Biochemist: How does a binder grip a helical surface where greasy side chains lie among aspartates and glutamates? Covering hydrocarbon is favorable, but taking water from a carboxylate is costly. Our target is an Hpt domain-containing protein from Palleronia sediminis, and the binder is a nanobody.

Target: MVWSEGRTGPTTMLIDESRLSTLISDVGADSLGELLDIFERETGQKIASLAACPPERLSAAYHFVKGSAQNLGLAELAALCRQAEHDAARGVIPDAARVRDCFHASFAALRARCD

Starting nanobody: QVQLQESGGGLVQAGGSLRLSCAASGRTGRIGLMGWFRQAPGKEREFVAAILWVFGLTYDADSVKGRFAISRDNAKNTVYLQMNSLKPEDTAVYYCAAAFRFTRGIPISDYDYWGQGTQVTVSS

Predicted structure:
């Protein structure tokens, strides 16, 4: 793994603590595990399909992942997806591997916080 | 704590369309899952479609895929079932359901709140 100021690594990524706290209050602790499970399954499947996604559908696919990430307070994942959504809308093929790697790191951190 | 009211049912000819509505009232803030089930006479109540509130994900039964679509308004109090290309076998009482859960909503046991149902009759 390579790090720099413009290459800040996953361990310095910020979960939006205010968004996460609001989500936990709204959902309730009893339902949080179900929410995380369905997020991992559905968003993970969407991310896994990005490499095969037709270019004309890429912007919408990244829009979906962005919204899901925002709902869980995964700020870095949401920012990467926002940029990818914008790039895809202009015909630039986004780096799906970077989004996939950020998803796995961000979700692992989130799960550890909630366990 | 949650009351559900269906509307929009009726008699329609085969090939036609209907839109069902389900308005939720009461303590709706924690609803995470809403869905539609249907029950034809002499049959078990079966899953039709569901929507997961937080992510806007939808799930449809294979028998209605491509013909029915579940959706919601942005106020989070009403879900819709758009039914197109209706067939006589779609004739049933349609029930709206809700839960404080985050699942795909396919098993009937996932739901805690039920409406009284609205009749849809599709004639040939």
């Amino acid at each position: 793994m390579v790090w720099s100021e413009g290459r800040t690594g996953p361990t310095t990524m910020l979960i939006d603590e205010s968004r996460l706290s609001t989500l936990i209050s709204d959902v309730g602790a009893d339902s949080l595990g179900e929410l995380l499970d369905i997020f991992e399954r559905e968003t993970g499947q969407k991310i896994a399909s990005l490499a095969a996604c037709p270019p004309e559908r890429l912007s919408a696919a990244y829009h979906f992942v962005k919204g899901s990430a925002q709902n869980l307070g995964l700020a870095e994942l949401a920012a990467l997806c926002r940029q990818a959504e914008h790039d895809a809308a202009r015909g630039v093929i986004p780096d799906a591997a970077r989004v996939r790697d950020c998803f796995h790191a961000s979700f692992a951190a989130l799960r550890a916080r909630c366990d | 704590q949650v009351q559900l009211q269906e509307s929009g049912g009726g008699l329609v000819q085969a090939g036609g369309s209907l839109r069902l509505s389900c308005a939720a009232s009461g303590r709706t803030g924690r609803i995470g899952l809403m869905g539609w089930f249907r029950q034809a006479p002499g049959k078990e109540r079966e899953f039709v479609a569901a929507i997961l509130w937080v992510f806007g994900l939808t799930y449809d039964a294979d028998s209605v895929k491509g013909r029915f679509a579940i959706s919601r308004d942005n106020a989070k109090n009403t879900v819709y079932l758009q039914m197109n290309s209706l067939k006589p076998e779609d004739t049933a009482v349609y029930y709206c359901a809700a839960a404080f859960r985050f699942t795909r909503g396919i098993p009937i046991s996932d739901y805690d709140y039920w409406g009284q149902g609205t009749q849809v009759t599709v004639s040939s």

Structural biologist: All the structures and binding effects here are predicted by computation, not measured at the bench. Numbering runs sequentially along each chain, without an antibody scheme.

Biochemist: Is F102V predicted to bind better, worse or the same as the starting design?

Structural biologist: Far worse. The binder's Phe102, in CDR3, lies against the target's Val27, Ser31, Glu34 and Leu35, and its backbone hydrogen-bonds to Glu34. With valine, no reliable binding arrangement emerges, presumably because it cannot span that patch. The start remains our working design.

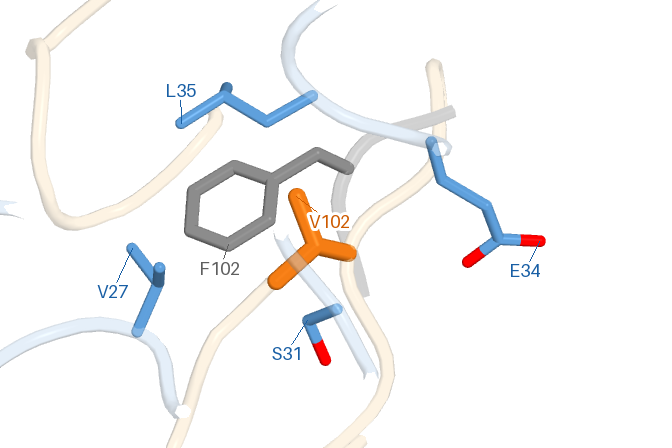
F102V beside target Val27, Ser31, Glu34 and Leu35, with the old side chain gray, the new one orange and target residues blue. The close-ups each come from a single predicted structure, whose polar contacts are dashed; some don't hold up in repeat predictions, and the text doesn't count them.

Biochemist: What do R30W, V54Q and L57Y together do to affinity?

Structural biologist: They lower predicted affinity sharply. In CDR1, Arg30 hydrogen-bonds to the backbone of target Asp26. In CDR2, Val54 meets target Leu35 and Asn71, and Leu57 meets Glu42 and Phe64. Added bulk or misplaced polarity could hurt, but the variant's placement is too uncertain to say. We keep none.

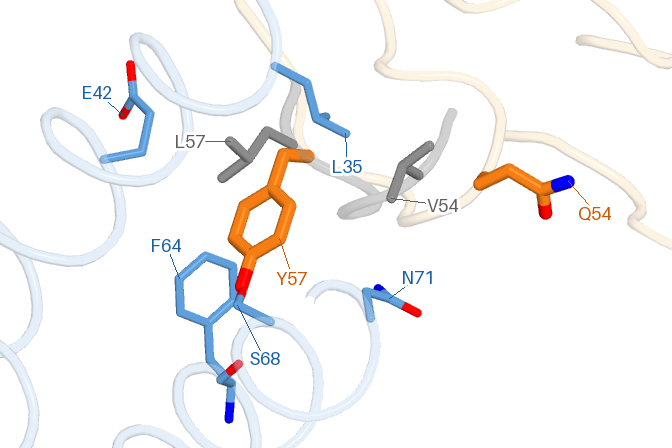
V54Q and L57Y, overlaid on the earlier pose, near target Leu35, Glu42, Phe64 and Asn71.

Biochemist: What is the impact of Y59V?

Structural biologist: Predicted binding strength falls steeply. Tyr59, in CDR2, both rests against target Glu42 and hydrogen-bonds to it. Valine has neither the reach nor the hydroxyl, which may be why it yields no convincing complex. Tyrosine stays.

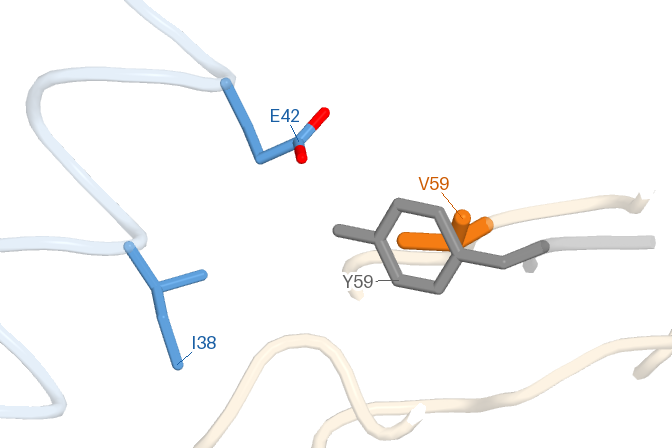
Y59V beside target Ile38 and Glu42.

Biochemist: Which way does binding move with R30H and R104E?

Structural biologist: Far downward in the prediction, so both are dropped. Arg104, in CDR3, forms a salt bridge with target Glu42 despite sitting near target Arg41. Glutamate might suit Arg41 but repel Glu42, while His30 might fall short of Asp26. The variant docks too uncertainly to separate these ideas.

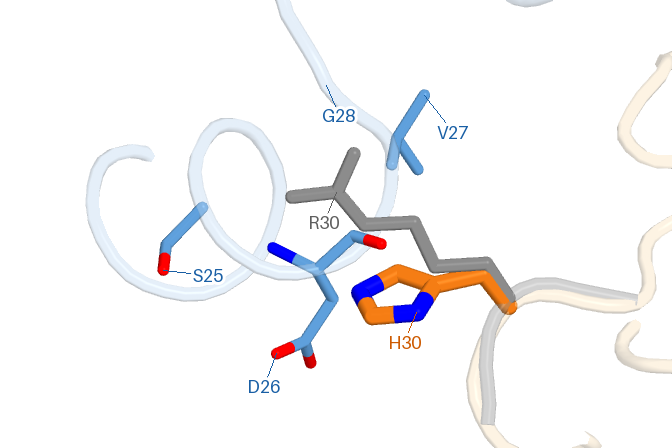
R30H, overlaid on the earlier pose, near target Ser25, Asp26, Val27 and Gly28.

Biochemist: Are L52F and L57M together better, worse or the same?

Structural biologist: Far worse, as modelled, and neither is kept. Leu52, in CDR2, leans on target Ile38, and Leu57 on Glu42 and Phe64. Both replacements are hydrophobic, yet no dependable pose results, so shape may be the trouble.

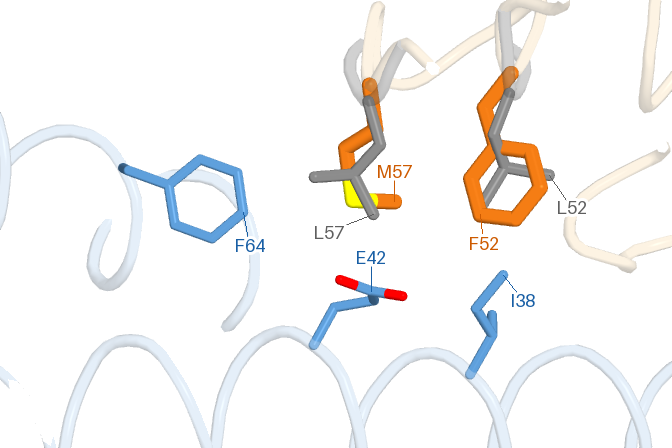
L52F and L57M, overlaid on the earlier pose, near target Ile38, Glu42 and Phe64.

Biochemist: What do Y59G, F102S and R104K do to affinity?

Structural biologist: They cut expected affinity severely, and we discard them. Lysine keeps the charge that pairs with target Glu42, but the rings covering Glu42 and the Val27–Leu35 patch are gone. Either loss could explain why the binder finds no clear seat.

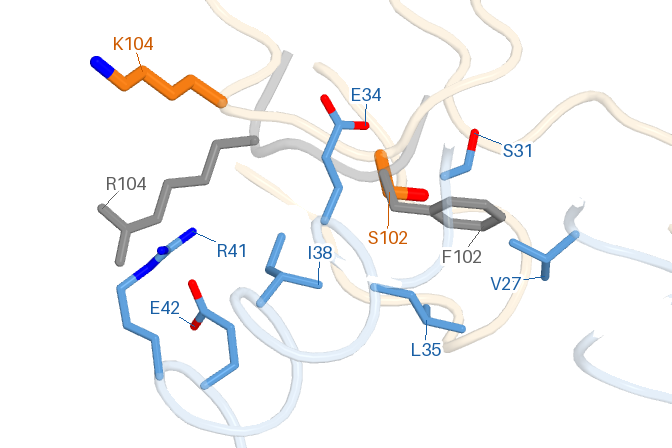
F102S and R104K, overlaid on the earlier pose, near target Val27, Leu35, Arg41 and Glu42.

Biochemist: And the impact of L52M with F102Y?

Structural biologist: Predicted binding strength decreases, though less drastically. Methionine puts a flexible chain by target Ile38, and tyrosine brings a hydroxyl to the largely nonpolar Val27–Leu35 patch. The new contacts are unresolved, so I cannot apportion blame. The working design is unchanged.

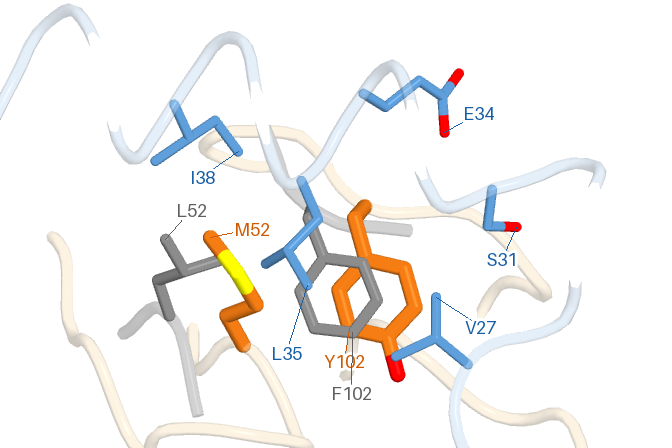
F102Y and L52M beside target Val27, Glu34, Leu35 and Ile38.

Biochemist: Where does binding go with L33I and F55L?

Structural biologist: Upward, by prediction, and both enter the working design. Position 33, in CDR1, has no steady target contact before or after. In CDR2, Leu55 retains Phe55's contacts with target Leu35, Phe39 and Leu72 but gives up Ser68 and Asn71, and Val54 stops packing against Asn71. Leucine may fit this hydrophobic cluster more comfortably, though Ile33 could help indirectly.

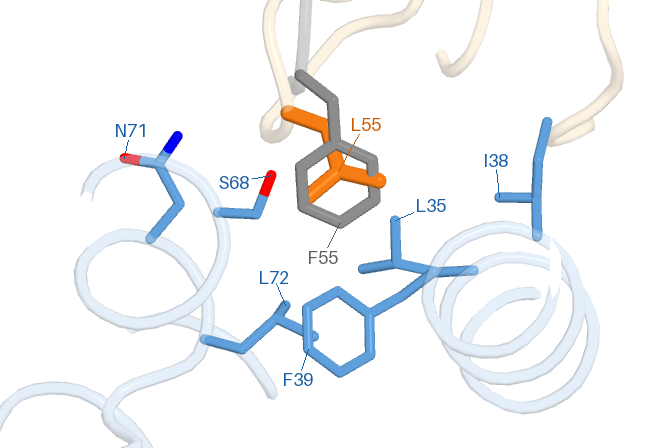
F55L among target Leu35, Phe39, Ser68, Asn71 and Leu72.

Biochemist: Is L57N better, worse or the same as that new working design?

Structural biologist: Better in the model, so we keep it. Leu57 pressed against target Glu42 and Phe64, whereas Asn57 lets go of Phe64 and hydrogen-bonds to Glu42. An amide is probably a better neighbor for that carboxylate than hydrocarbon.

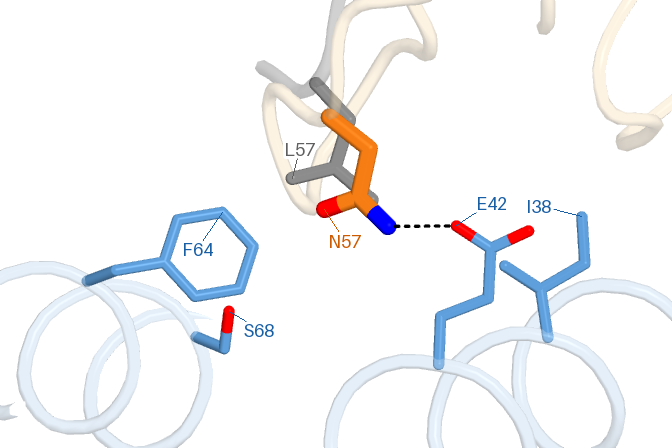
L57N beside target Glu42 and Phe64.

Biochemist: What happens to affinity with R30V, L55S and F102H?

Structural biologist: Predicted affinity plunges, and all are rejected. By now Arg30 lies against target Val27, hydrogen-bonds to its backbone and pairs with Asp30's charge. Valine cannot make that salt bridge, while serine and histidine bring polarity to either side of target Leu35. Any of these might account for the lack of a credible complex.

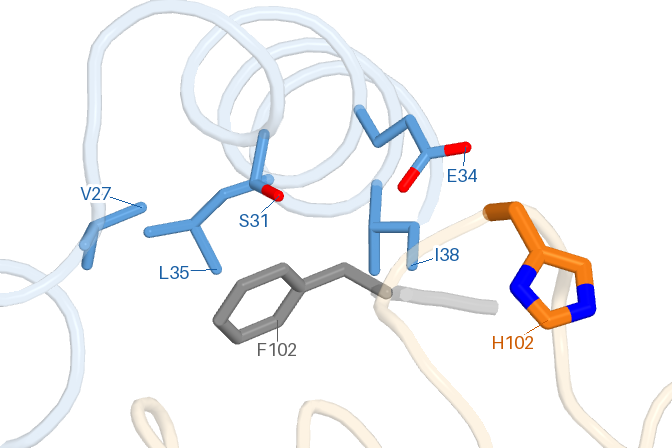
F102H, overlaid on the earlier pose, near target Val27, Ser31, Glu34 and Leu35.

Biochemist: How does G29Q affect binding strength?

Structural biologist: Computed strength is essentially unaffected. Position 29, in CDR1, only grazes target Asp26 as either glycine or glutamine, so the added side chain seems to offer little. The working design keeps glycine.

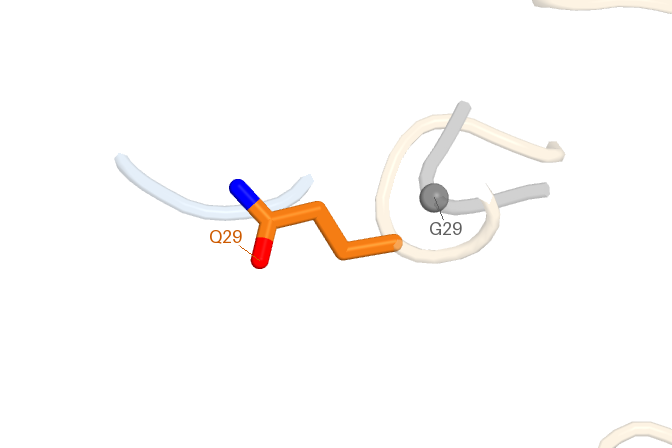
G29Q, with no target residue close enough to be drawn.

Biochemist: Which direction do G29D, Y59G and T103G take us?

Structural biologist: Steeply downward in predicted binding, with no trustworthy pose, so none is retained. Asp29 would put an acid near target Asp26, and Thr103, in CDR3, only brushes Ile38. Losing Tyr59's hold on Glu42 is a likely contributor, given the Y59V result.

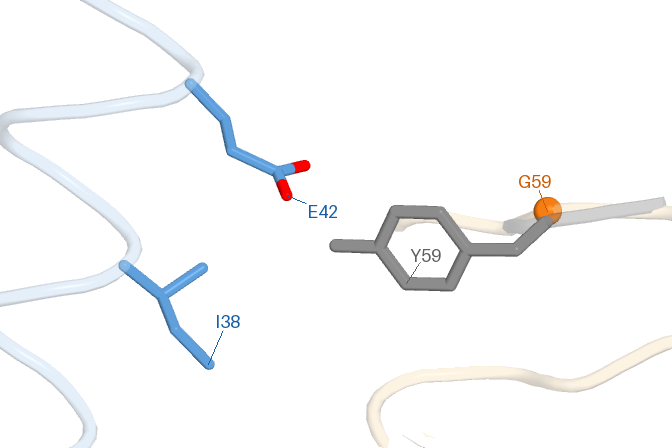
Y59G, overlaid on the earlier pose, near target Ile38 and Glu42.

Biochemist: Is R30H with L52F better, worse or the same?

Structural biologist: Predicted to be far worse, and we leave both behind. Mostly neutral histidine is a poor substitute for arginine beside target Asp30, and phenylalanine may crowd Ile38. The geometry is undetermined, and neither mutation appears alone, so both explanations are tentative.

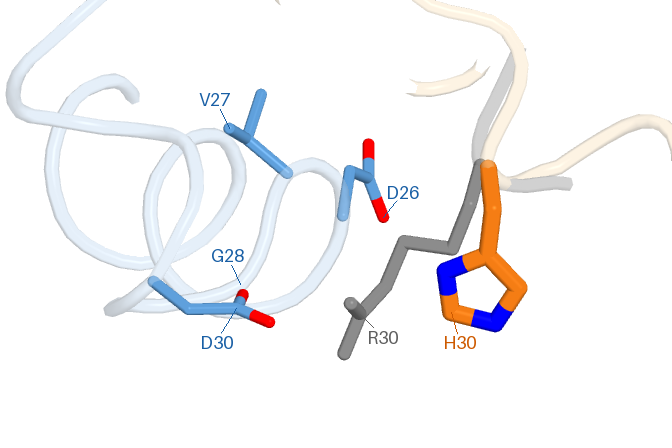
R30H, overlaid on the earlier pose, near target Asp26, Val27 and Asp30.

Biochemist: What do G29Q, V54I and G56S do to affinity?

Structural biologist: They raise predicted affinity, and all join the working design. Gln29 now settles against target Asp26. Ile54 preserves valine's current contacts, touching Leu23 and Leu35 with a backbone hydrogen bond to Asn71. Ser56, in CDR2, skims Phe64, where glycine had no steady contact. Isoleucine may fill its space better, but the credit belongs to the set, as G29Q alone changed little.

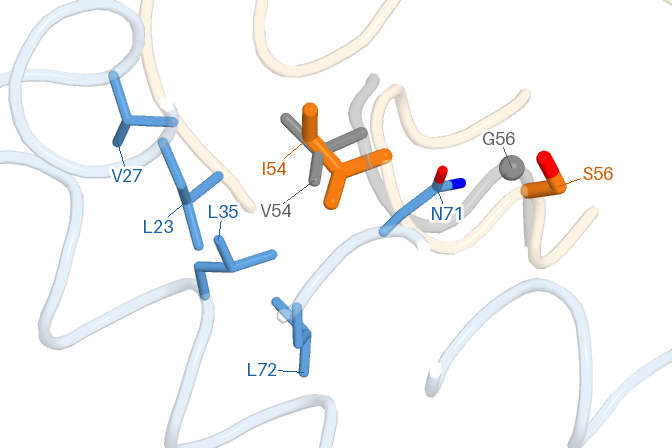
V54I and G56S near target Leu23, Val27, Leu35 and Asn71.

Biochemist: What is the impact of L55R with F102G?

Structural biologist: Modelled binding strength collapses, so neither stays. Leu55 now nestles among target Leu35, Ile38, Phe39, Ser68 and Leu72. Arginine would push a charge into that mostly oily pocket, and glycine strips away the ring covering Val27 and Leu35. Either could leave the binder without a definite position.

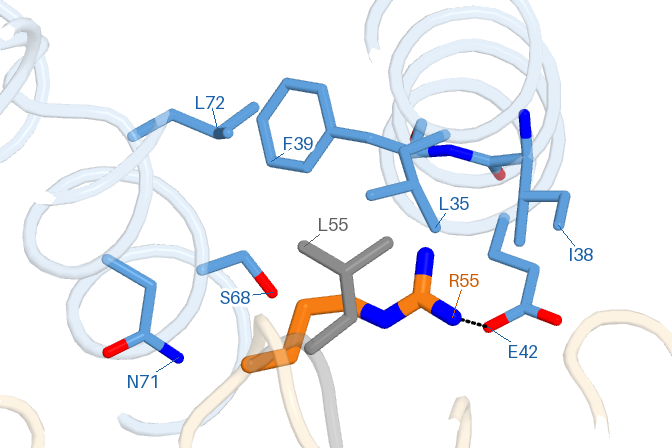
L55R, overlaid on target Leu35, Ile38, Phe39, Ser68 and Leu72.

Biochemist: Which way does binding move with L55P?

Structural biologist: Sharply downward, the prediction says, and leucine stays. No reliable complex is found. Proline probably cannot reach as far toward target Phe39 and Leu72, and its ring removes the backbone NH and may distort CDR2.

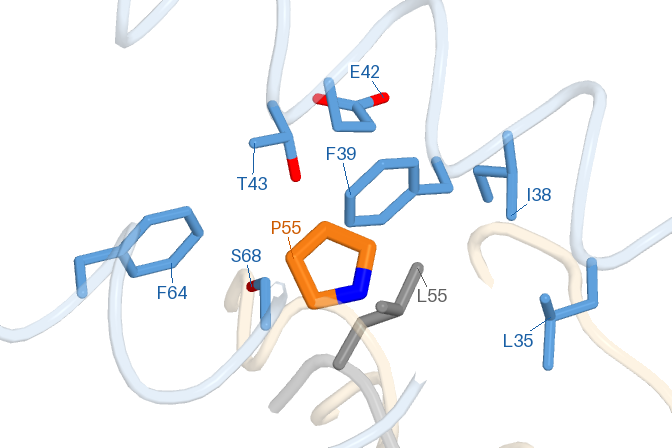
L55P near target Leu35, Ile38, Phe39 and Ser68.

Biochemist: Is P107R better, worse or the same?

Structural biologist: About the same in predicted binding, so it is not adopted. Neither residue at this CDR3 position holds a steady target contact, and the binder's Arg101 loses its salt bridge to target Glu34. Extra positive charge here brings no evident benefit, even against an acidic target.

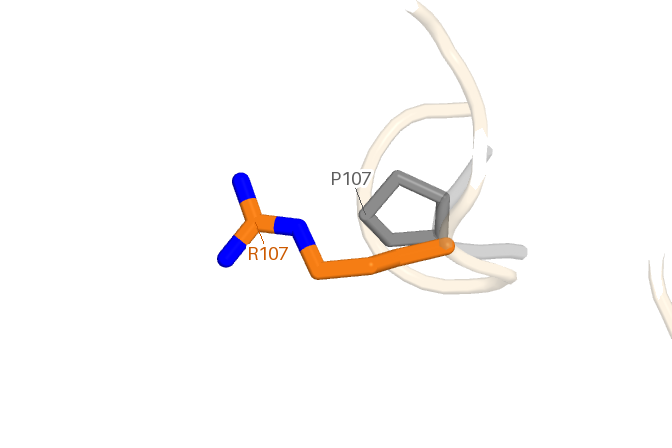
P107R, with no target residue close enough to be drawn.

Biochemist: What does L52N do to affinity?

Structural biologist: It raises computed affinity and enters the working design. Leu52 rested on target Ile38, while Asn52 only brushes Ile38 and Leu35. Meanwhile, the binder's Ile54 gains contact with target Val27. Perhaps asparagine lets the loop settle differently, since its own contacts do not explain the gain.

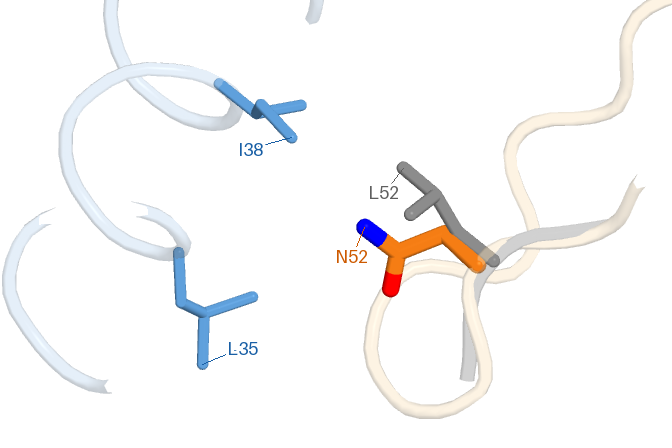
L52N beside target Leu35 and Ile38.

Biochemist: What is the impact of F102Y by itself?

Structural biologist: Predicted binding strength decreases, so phenylalanine stays. Tyr102 keeps the contacts with target Val27, Ser31, Glu34 and Leu35, including the backbone hydrogen bond, but the binder's Arg30 no longer lies against Val27. The hydroxyl may be costly to bury or may nudge that arginine aside.

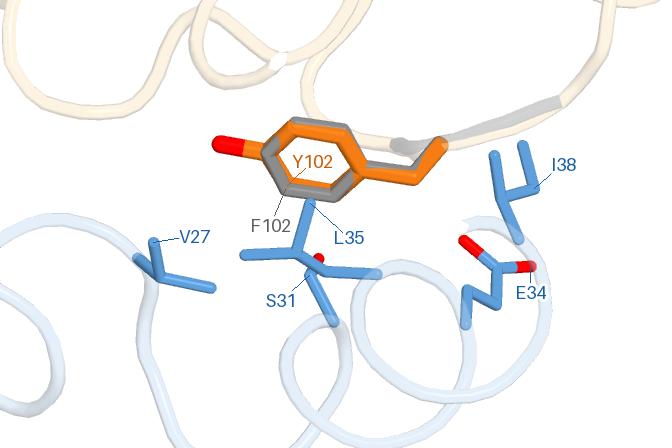
F102Y beside target Val27, Ser31, Glu34 and Leu35.

Biochemist: Which design comes out best overall?

Structural biologist: The one carrying G29Q, L33I, L52N, V54I, F55L, G56S and L57N. It is predicted to bind far better than the start, with a confidently modelled interface.

Best design: QVQLQESGGGLVQAGGSLRLSCAASGRTQRIGIMGWFRQAPGKEREFVAAINWILSNTYDADSVKGRFAISRDNAKNTVYLQMNSLKPEDTAVYYCAAAFRFTRGIPISDYDYWGQGTQVTVSS

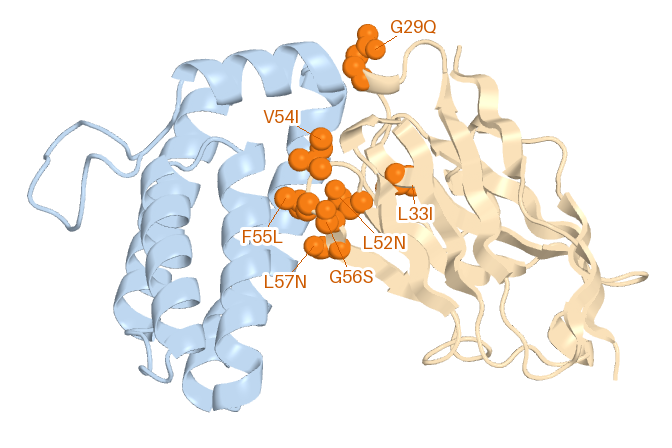
The whole final complex, with the target pale blue, the binder pale orange and side chains that differ from the start as orange spheres.

Biochemist: So what does this target want from a binder?

Structural biologist: The predictions favor a hydrophobic center with polar partners around it. The binder's Phe102 covers target Val27 and Leu35, Ile54 meets Leu23, Val27 and Leu35, and Leu55 fills the pocket by Phe39 and Leu72. Backbone hydrogen bonds from binder positions 54, 55, 100 and 102 reach target Asn71, Ser68, Ser31 and Glu34, respectively.

Around that center, they favor hydrogen-bond donors and positive charges facing the acids. Asn57, Tyr59 and Arg104 engage target Glu42, Arg30 pairs with Asp30, and Arg101 with Glu34. At position 52, asparagine is preferred to leucine.

The clearest things to avoid are shrinking Phe102 or giving it a hydroxyl, shortening Tyr59, and putting proline at 55. Polar or charged residues at 55, a ring at 52, and replacing Arg30 or Arg104 also look unfavorable, though that evidence comes only from combined mutations.